Designing a small binder for a bacterial UPF0102 protein

The target is ENM20_04105, a bacterial protein of the UPF0102 family; the sequence used may be just one domain of it. The site is an arginine-rich stretch of strand and loop, flanked by helices.

Target sequence: MSPKTSSFARGRDAEERAAEYLERLGYRIIGRNVRVGRLGEIDLVAYDGEVLVFIEVKARSSKRFGLPEDALTLRKQRRLLEVARAYLSLSGLEGIVCRFDVIALELGAQPPAIRLYRNAFGSEEAL

The starting binder, a 79-residue miniprotein: MKKLEITLQNEEGETKIIELLVPDDEDFSEVFYDAIEKEYPEIGSDNGGVIIEDDGDELRATVYLPDGSKDKVIMRVIE

Predicted starting complex, target first:
């Protein structure tokens, strides 16, 4: 086992691939591995046009997408909402239109398999 | 042991530098957050007051103070 910091680097490969994918789709990445105090973290924060998007990256070692495990649990949805609200409040961005996307990807696939779920929960709106 | 440098800078550019020695297997994110809580007890631990970004080489934070000002805090490994 490498030092604790390298354990956390494992998710960064998936996040880097997700960020590259989103940039090719025209997203502008403005934050990576964003933490708000001890409330939690958001994997990527980006603009899609004028909409601020909070992105969860789910890396899979298995071979199949489309199953219920690609969805976020209600508990995780609530956590992401809480963190996003705190982010907007601290950043002075209250009232901006935002949404939540999920990227699921299989790192071991050749070519890598990626699926974007726009508006994975909630709707495009101000929080 | 790793040597860490934490730089705190207010909006006027005034800086404070803190150096720490930590074990090689230390969780640097926790060291960073603990240092911020120690230096900024006024922001509280439950609701945030800090946005932290990790770019792989350093940790960067914006500390949002009650008077509306912002401090920047950066931690990097220097040995």
């Amino acid at each position: 086992m490498s030092p604790k910091t390298s354990s956390f680097a494992r998710g960064r490969d998936a996040e880097e691939r997700a960020a590259e994918y989103l940039e090719r789709l025209g997203y502008r990445i403005i934050g990576r591995n964003v933490r708000v105090g001890r409330l939690g973290e958001i994997d990527l924060v980006a603009y899609d046009g004028e909409v601020l998007v909070f992105i969860e990256v789910k890396a899979r070692s298995s071979k199949r997408f489309g199953l219920p495990e690609d969805a976020l649990t209600l508990r995780k949805q609530r956590r992401l909402l809480e963190v996003a609200r705190a982010y907007l409040s601290l950043s002075g961005l209250e009232g901006i239109v935002c949404r939540f996307d999920v990227i699921a990807l299989e790192l071991g696939a050749q070519p890598p398999a990626i699926r974007l779920y726009r508006n994975a929960f909630g709707s495009e709106e101000a929080l | 042991m790793k040597k860490l440098e934490i730089t705190l800078q207010n909006e006027e550019g005034e800086t404070k530098i803190i150096e720490l020695l930590v074990p090689d297997d230390e969780d640097f994110s926790e060291v960073f957050y603990d240092a911020i809580e120690k230096e900024y007890p006024e922001i509280g631990s439950d609701n945030g007051g800090v946005i932290i970004e990790d770019d792989g080489d350093e940790l960067r934070a914006t500390v949002y103070l009650p008077d509306g000002s912002k401090d920047k805090v950066i931690m990097r490994v220097i040995e």

All structures and outcomes here are computed, with each effect judged by comparing predicted interfaces rather than by measurement.

At the start, the binder's third strand lies along the target, with backbone hydrogen bonds from Val50 to target Gly37 and from Ile52 to target Arg35. On the binder's first helix, Glu30, Asp34 and Glu37 form salt bridges with target Arg38. Binder Ile51 and Tyr64 rest against target Leu90. Each candidate carries several swaps in the binder and is compared with the parent, the best design so far.

The first candidate swaps Glu30 to Lys, Asn47 to Ala, Asp54 to Phe and Asp55 to Glu. It is far less likely to bind, by the model, which cannot place it confidently. Glu30 and Asp54 had paired with target Arg38 and Arg12, so reversing one charge and removing the other plausibly hurts. The parent stays.

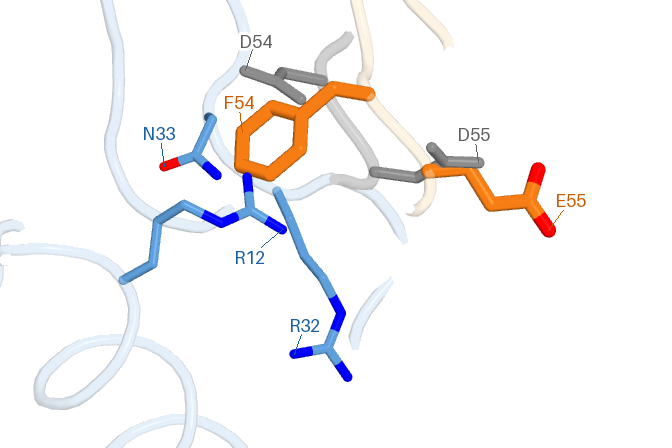
Asp54 to Phe and Asp55 to Glu near target Arg12, Arg32 and Asn33, overlaid on the parent's pose, with old side chains gray, new ones orange and target residues blue. These views use one predicted model apiece and draw its polar contacts as dashes; the discussion ignores those that don't recur across predictions.

With Tyr33 to Phe, Asp54 to Glu and Val77 to Arg, predicted affinity increases. Phe33 keeps the helix's contact with target Gly37 and Arg38 and adds Arg35. On the third strand, Glu54 lacks the salt bridge to target Arg12 in this model, but pairs its backbone with target Arg32 and both hydrogen bonds to and packs against Asn33. Arg77 makes no steady contact. Extended strand pairing may help, though no swap is isolated. This becomes the parent.

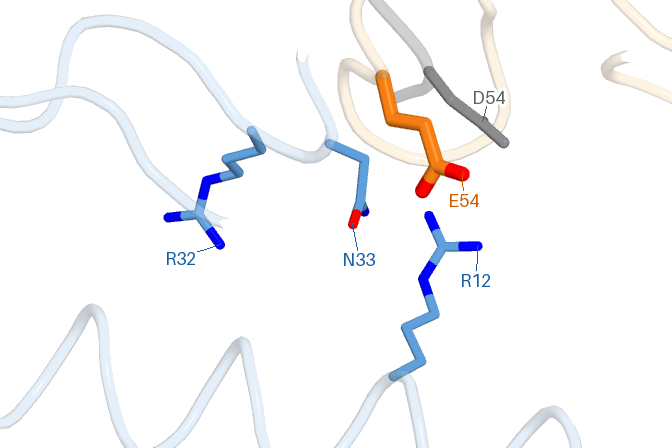
Asp54 to Glu beside target Arg12, Arg32 and Asn33.

Next come Glu30 to Tyr, Glu53 to Gln and Lys72 to His, and the modelled interface improves. The contacts do not explain why. Tyr30 gives up salt bridges to target Arg35 and Arg38, binder Ser29 and Asp34 lose their bonds to those arginines, Gln53 touches target Val34 as before, and His72 has no steady partner. All three swaps are carried forward.

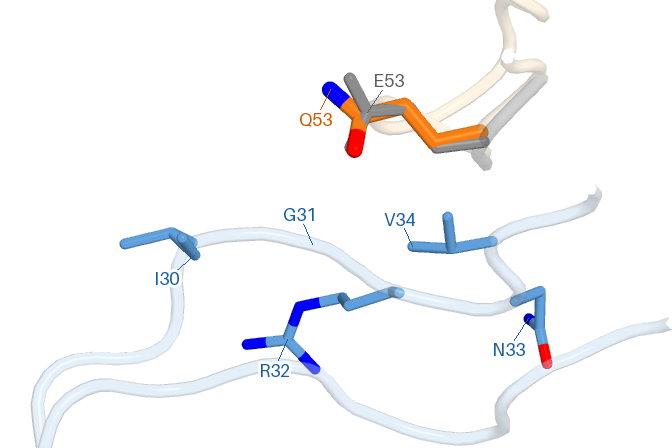
Glu53 to Gln along the target strand from Ile30 to Val34.

Swapping Thr15 to Gln and Asp71 to Asn leaves predicted affinity essentially unchanged. These positions, on the second and fifth strands, have no steady target contact before or after. The parent is retained.

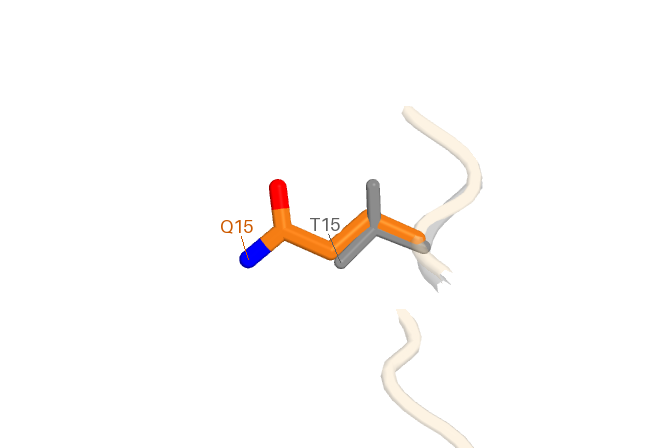
Thr15 to Gln, with the parent overlaid on the new pose and no target residue close enough to draw.

A candidate with Glu37 to Gln, Gly49 to Asn and Val50 to Thr is predicted to bind much more weakly. Gln37 offers target Arg38 only a neutral hydrogen bond where there was a salt bridge. Thr50 preserves the backbone bond to target Gly37, and Asn49 just grazes target Leu90, as glycine did. The missing charge is a likely cause, although the strand swaps could contribute. None is kept.

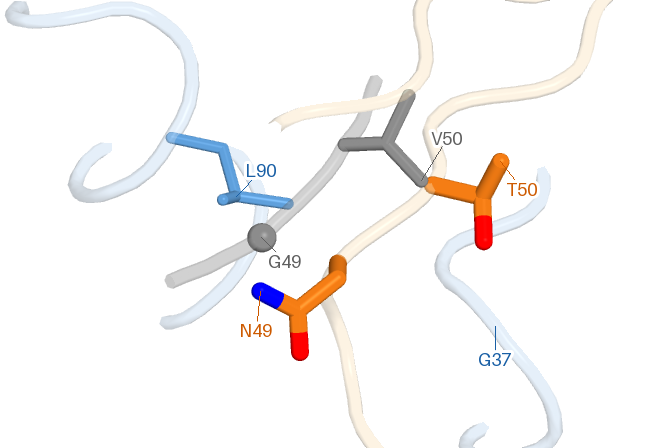
Val50 to Thr and Gly49 to Asn near target Gly37 and Leu90.

After Glu37 to Phe, Ile52 to Met, Gln53 to Gly and Glu54 to Val, the modelled interface deteriorates sharply. Phe37 lies against target Gly37 and Arg38 but cannot form a salt bridge. Val54 loses the hydrogen bond to target Asn33 and the salt bridge to Arg12, which Glu54 makes in this parent. Gly53 has no side chain to lay on target Val34. Added packing from Met52 on target Arg35 and a new bond from binder Ser45 to target Arg38 apparently cannot compensate. The parent stands.

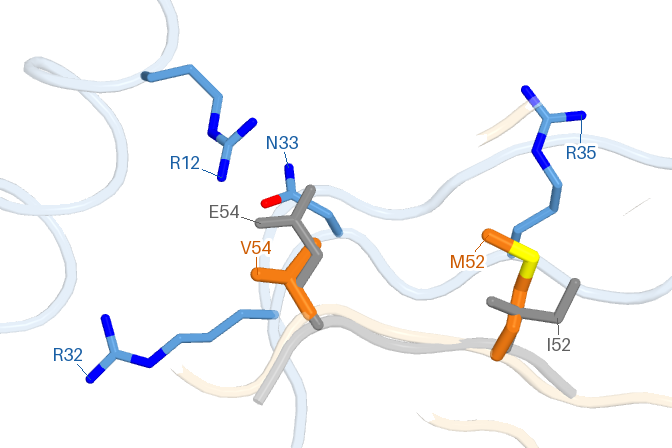
Glu54 to Val and Ile52 to Met with target Arg12, Arg32, Asn33 and Arg35.

The pair Glu54 to Ser and Tyr64 to Phe is predicted to bind about as tightly as the parent. Ser54 drops the salt bridge to target Arg12 but keeps the contacts with Arg32 and Asn33, and Phe64 still covers target Leu90. This suggests that neither the charge at 54 nor the hydroxyl at 64 is essential. The parent is unchanged.

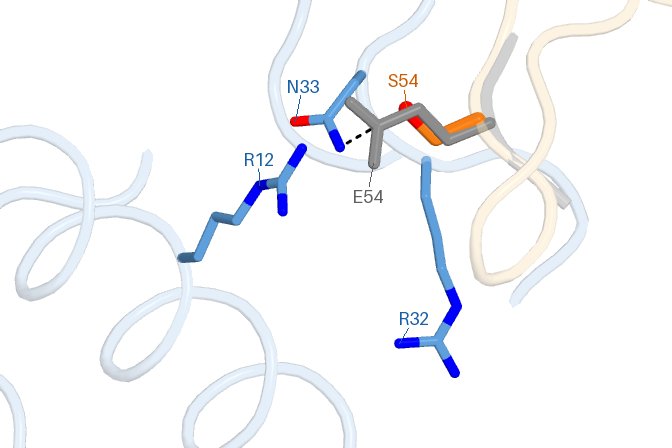
Glu54 to Ser beside target Arg12, Arg32 and Asn33.

Combining Glu37 to Arg, Val50 to Ile, Ile51 to Met and Gln53 to Glu gives a design expected to be a far weaker binder, with no reliable pose. Arg37 would bring a positive charge toward target Arg38, glutamate's former partner. The other swaps alter the pairing strand, including the residue resting on target Tyr87 and Leu90. The candidate is dropped.

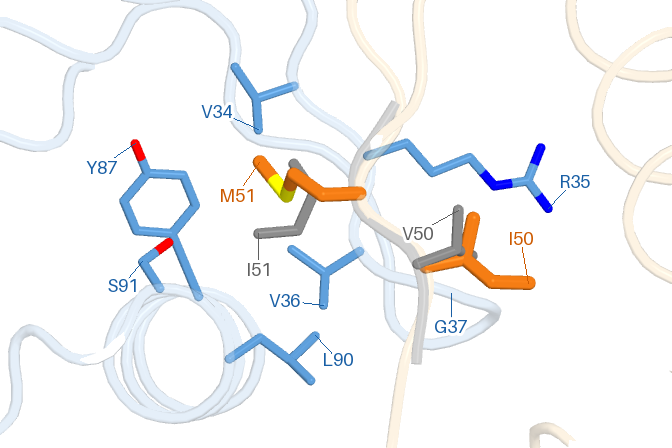
Ile51 to Met and Val50 to Ile, overlaid on the parent's pose, near target Val34 to Gly37, Tyr87, Leu90 and Ser91.

With Phe33 to Trp, Ile52 to Val and Tyr64 to Arg, binding becomes much less likely, by the model, and the placement is uncertain. Tryptophan may be too large for the space by target Gly37 and Arg38, while arginine replaces a ring that suited the hydrophobic target Leu90. Valine shortens the residue paired with target Arg35. The parent remains.

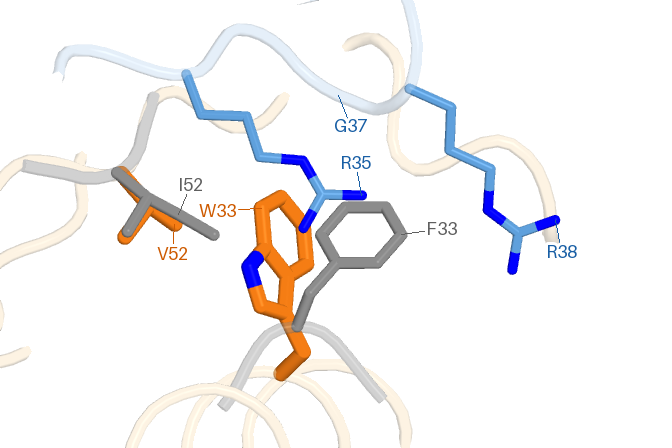
Phe33 to Trp and Ile52 to Val near target Arg35, Gly37 and Arg38.

The swaps Met1 to Pro, Leu21 to Val, Asn47 to Gly and Ser69 to Arg yield a design predicted to bind more tightly. None of these positions steadily touches the target, before or after, so contacts offer no explanation; an indirect effect on the binder's shape is possible. This is the new parent.

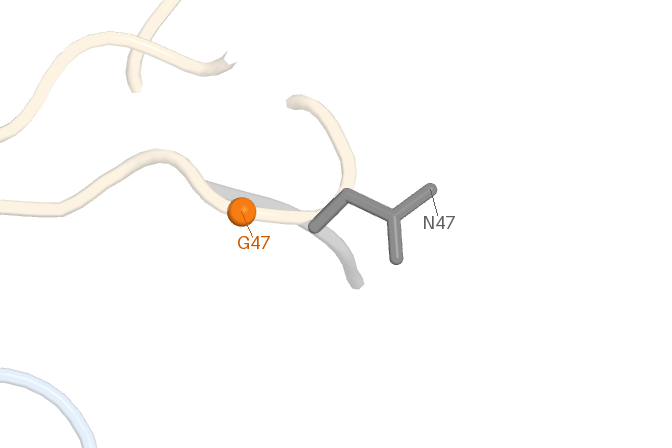
Asn47 to Gly, with no target residue near enough to draw.

Predicted affinity decreases steeply with Ser29 to Glu, Ile52 to His and Asp57 to Leu, and no dependable pose emerges. Ser29 and Asp57 only brushed the target, whereas Ile52 was paired with target Arg35. Replacing a branched, strand-favoring residue with histidine may unsettle that pairing. The swaps are discarded.

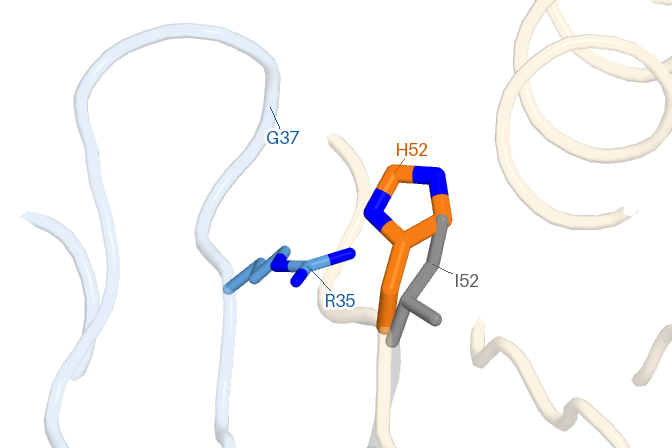
Ile52 to His next to target Arg35 and Gly37.

Another candidate carries Lys2 to Glu, Phe28 to Leu, Val50 to Arg and Glu54 to Leu. It is expected to be a much weaker binder, and the model is unsure where it sits. In the parent, Phe28 lies against target Ser7 and Phe8, while Val50 and Glu54 hold opposite ends of the strand pairing. Arginine adds positive charge near an already positive site, and leucine's side chain cannot hydrogen bond to target Asn33. The parent is kept.

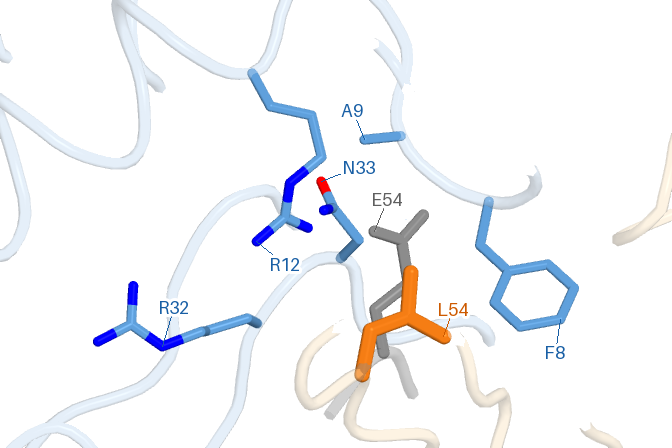
Glu54 to Leu, overlaid on the parent's pose, among target Phe8, Ala9, Arg12, Arg32 and Asn33.

For Ile52 to Met, Glu54 to Asp and Asp57 to Met, the modelled interface deteriorates. Met52 adds packing on target Arg35, and Met57, in a loop, only skims target Phe8. The shorter Asp54 forms a salt bridge with target Arg12 but stops packing against Phe8 and Asn33. That loss may matter, though with new contacts also appearing from binder Gln53 and Tyr64, the cause is unclear. Nothing is carried forward.

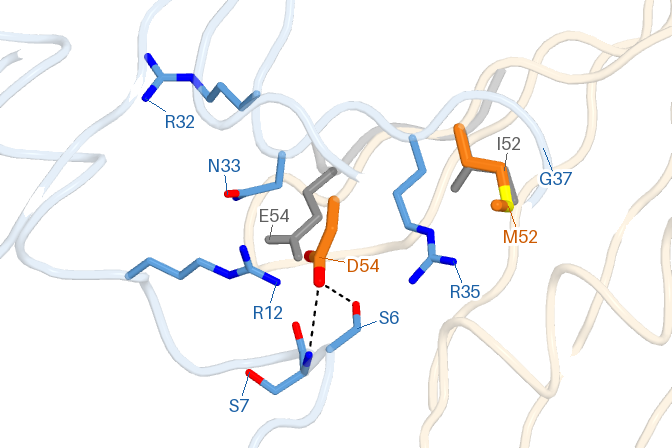
Glu54 to Asp and Ile52 to Met near target Arg12, Arg32, Asn33 and Arg35.

Swapping Asp34 to Tyr, Glu37 to Ile and Arg77 to Gln makes the design far less likely to bind, by the model, and leaves its pose unresolved. Asp34 and Arg77 had only glancing contacts. Suspicion falls on the loss of Glu37's salt bridge, with both helix swaps removing acids near target Arg38. The parent holds.

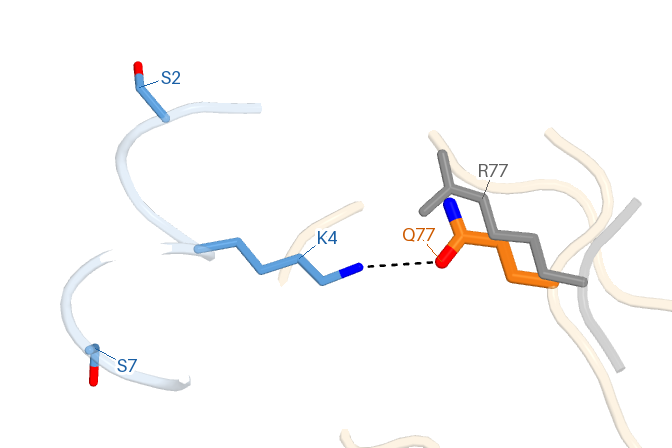
Arg77 to Gln near target Ser2, Lys4 and Ser7.

With Phe33 to Glu, Glu37 to Gly and Leu59 to His, the binder is predicted to bind far more weakly. Its pose shifts. Glu33 gains a salt bridge to target Arg35, but positions 33 and 37 both lose target Arg38, and positions 28 and 59 lose target Phe8. One new charge pair seems a poor trade for those contacts. These swaps are set aside.

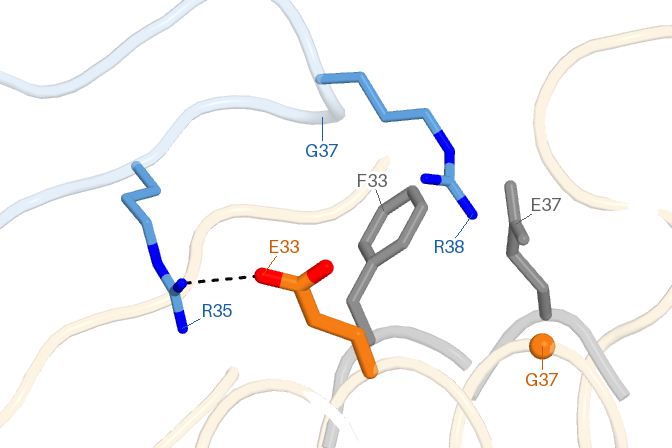
Phe33 to Glu and Glu37 to Gly with target Arg35, Gly37 and Arg38.

Glu26 to Ser together with Asp34 to Glu is expected to make a stronger binder. Neither new residue steadily touches the target. Nearby, however, binder Asp27 gains a salt bridge to target Arg35, despite approaching the like-charged target Glu41, and binder Ser29 hydrogen bonds to that glutamate. The benefit may come from the loop and the start of the helix settling differently. This becomes the parent.

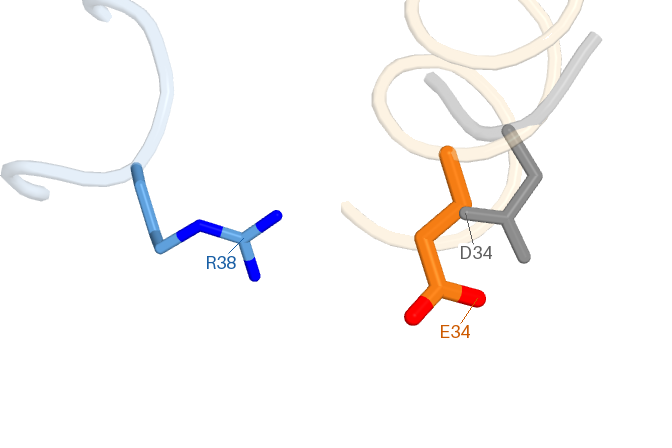
Asp34 to Glu near target Arg38.

Under Asp27 to Phe, Gly48 to Ala, Glu54 to Ile and Arg77 to Tyr, predicted affinity decreases greatly. Phe27 loses target Arg35, as do binder Ser29 and Tyr30. Ile54 keeps its backbone pairing but forfeits the polar bonds to target Arg12 and Asn33. Tyr77 trades a hydrogen bond to target Ser7 for packing on Phe8, and position 48 still only skims target Leu90. The lost polar bonds probably outweigh the new packing, and the parent stays.

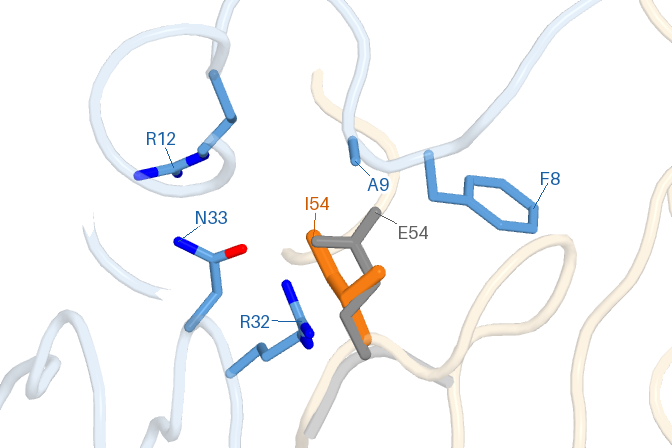
Glu54 to Ile among target Phe8, Ala9, Arg12, Arg32 and Asn33.

The set Ser29 to Ala, Tyr30 to Phe, Glu37 to Asn and Glu54 to Ala makes the modelled interface deteriorate severely. Each swap removes a bonding group. Ser29's hydroxyl had reached target Arg35 and Glu41, and in this parent both Tyr30's hydroxyl and Glu37 held target Arg38. Ala54 retains only its backbone bond to target Arg32. The pose shifts and binder Asp27 loses its salt bridge too. The candidate is not kept.

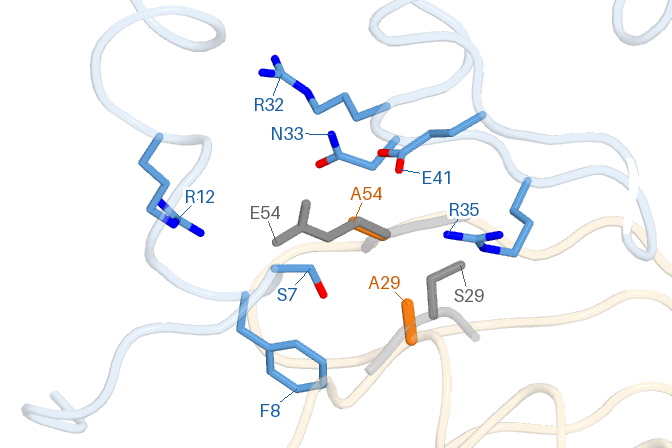
Glu54 to Ala and Ser29 to Ala, with target residues including Arg12, Asn33, Arg35 and Glu41.

A design with Ser29 to Tyr, Val50 to Tyr and Ile51 to Phe is predicted to bind much more weakly, and the model finds no convincing placement. Three large rings replace smaller residues that met target Arg35, Glu41, Gly37, Tyr87 and Leu90, so crowding is a reasonable guess. The parent stands.

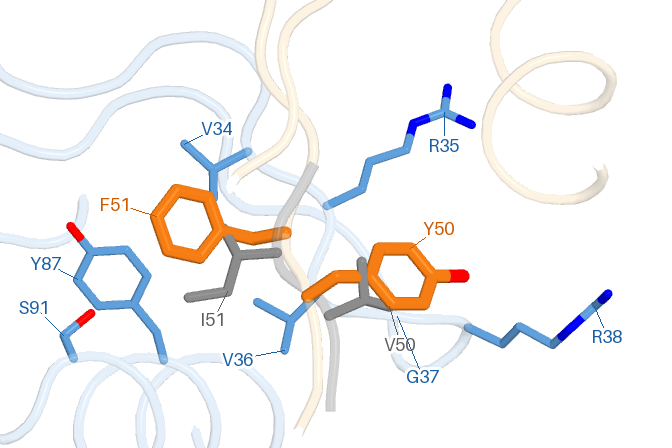
Ile51 to Phe and Val50 to Tyr near target Val34 to Arg38, Tyr87 and Ser91.

The best design overall is the parent that gained Ser26 and Glu34. It also carries Pro1, Val21, Tyr30, Phe33, Gly47, Gln53, Glu54, Arg69, His72 and Arg77. Its interface is confidently modelled, and it is predicted to bind far more tightly than the start.

Its sequence: PKKLEITLQNEEGETKIIELVVPDDSDFSYVFFEAIEKEYPEIGSDGGGVIIQEDGDELRATVYLPDGRKDHVIMRRIE

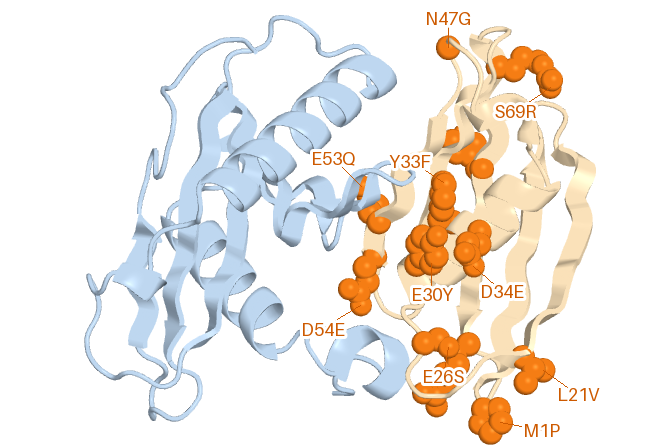
The final complex, with the target pale blue, the binder pale orange and side chains that differ from the start as orange spheres.

The predictions favor a binder strand whose positions 50, 52 and 54 pair with the backbone of target Gly37, Arg35 and Arg32. Branched hydrophobic Val50, Ile51 and Ile52 suit it, with Ile51 against target Tyr87 and Leu90 and an aromatic ring at 64 also covering Leu90. Position 54 appears to need a polar side chain that bonds to target Asn33, with glutamate and serine faring alike.

Around the target's arginines, the predictions favor well-placed acids and hydroxyls: binder Glu37 and Tyr30 toward target Arg38, and binder Asp27 and Ser29 toward target Arg35, with Phe33 packed alongside. Binder Phe28, Leu59 and Met75 give target Phe8 hydrophobic partners, and Arg77 bonds to target Ser7. Because swaps always came in groups, the cautions rest on recurring patterns. The predictions argue against replacing Glu37, making position 54 hydrophobic, putting bulky residues at 50 to 52, or placing positive charge opposite target Arg38.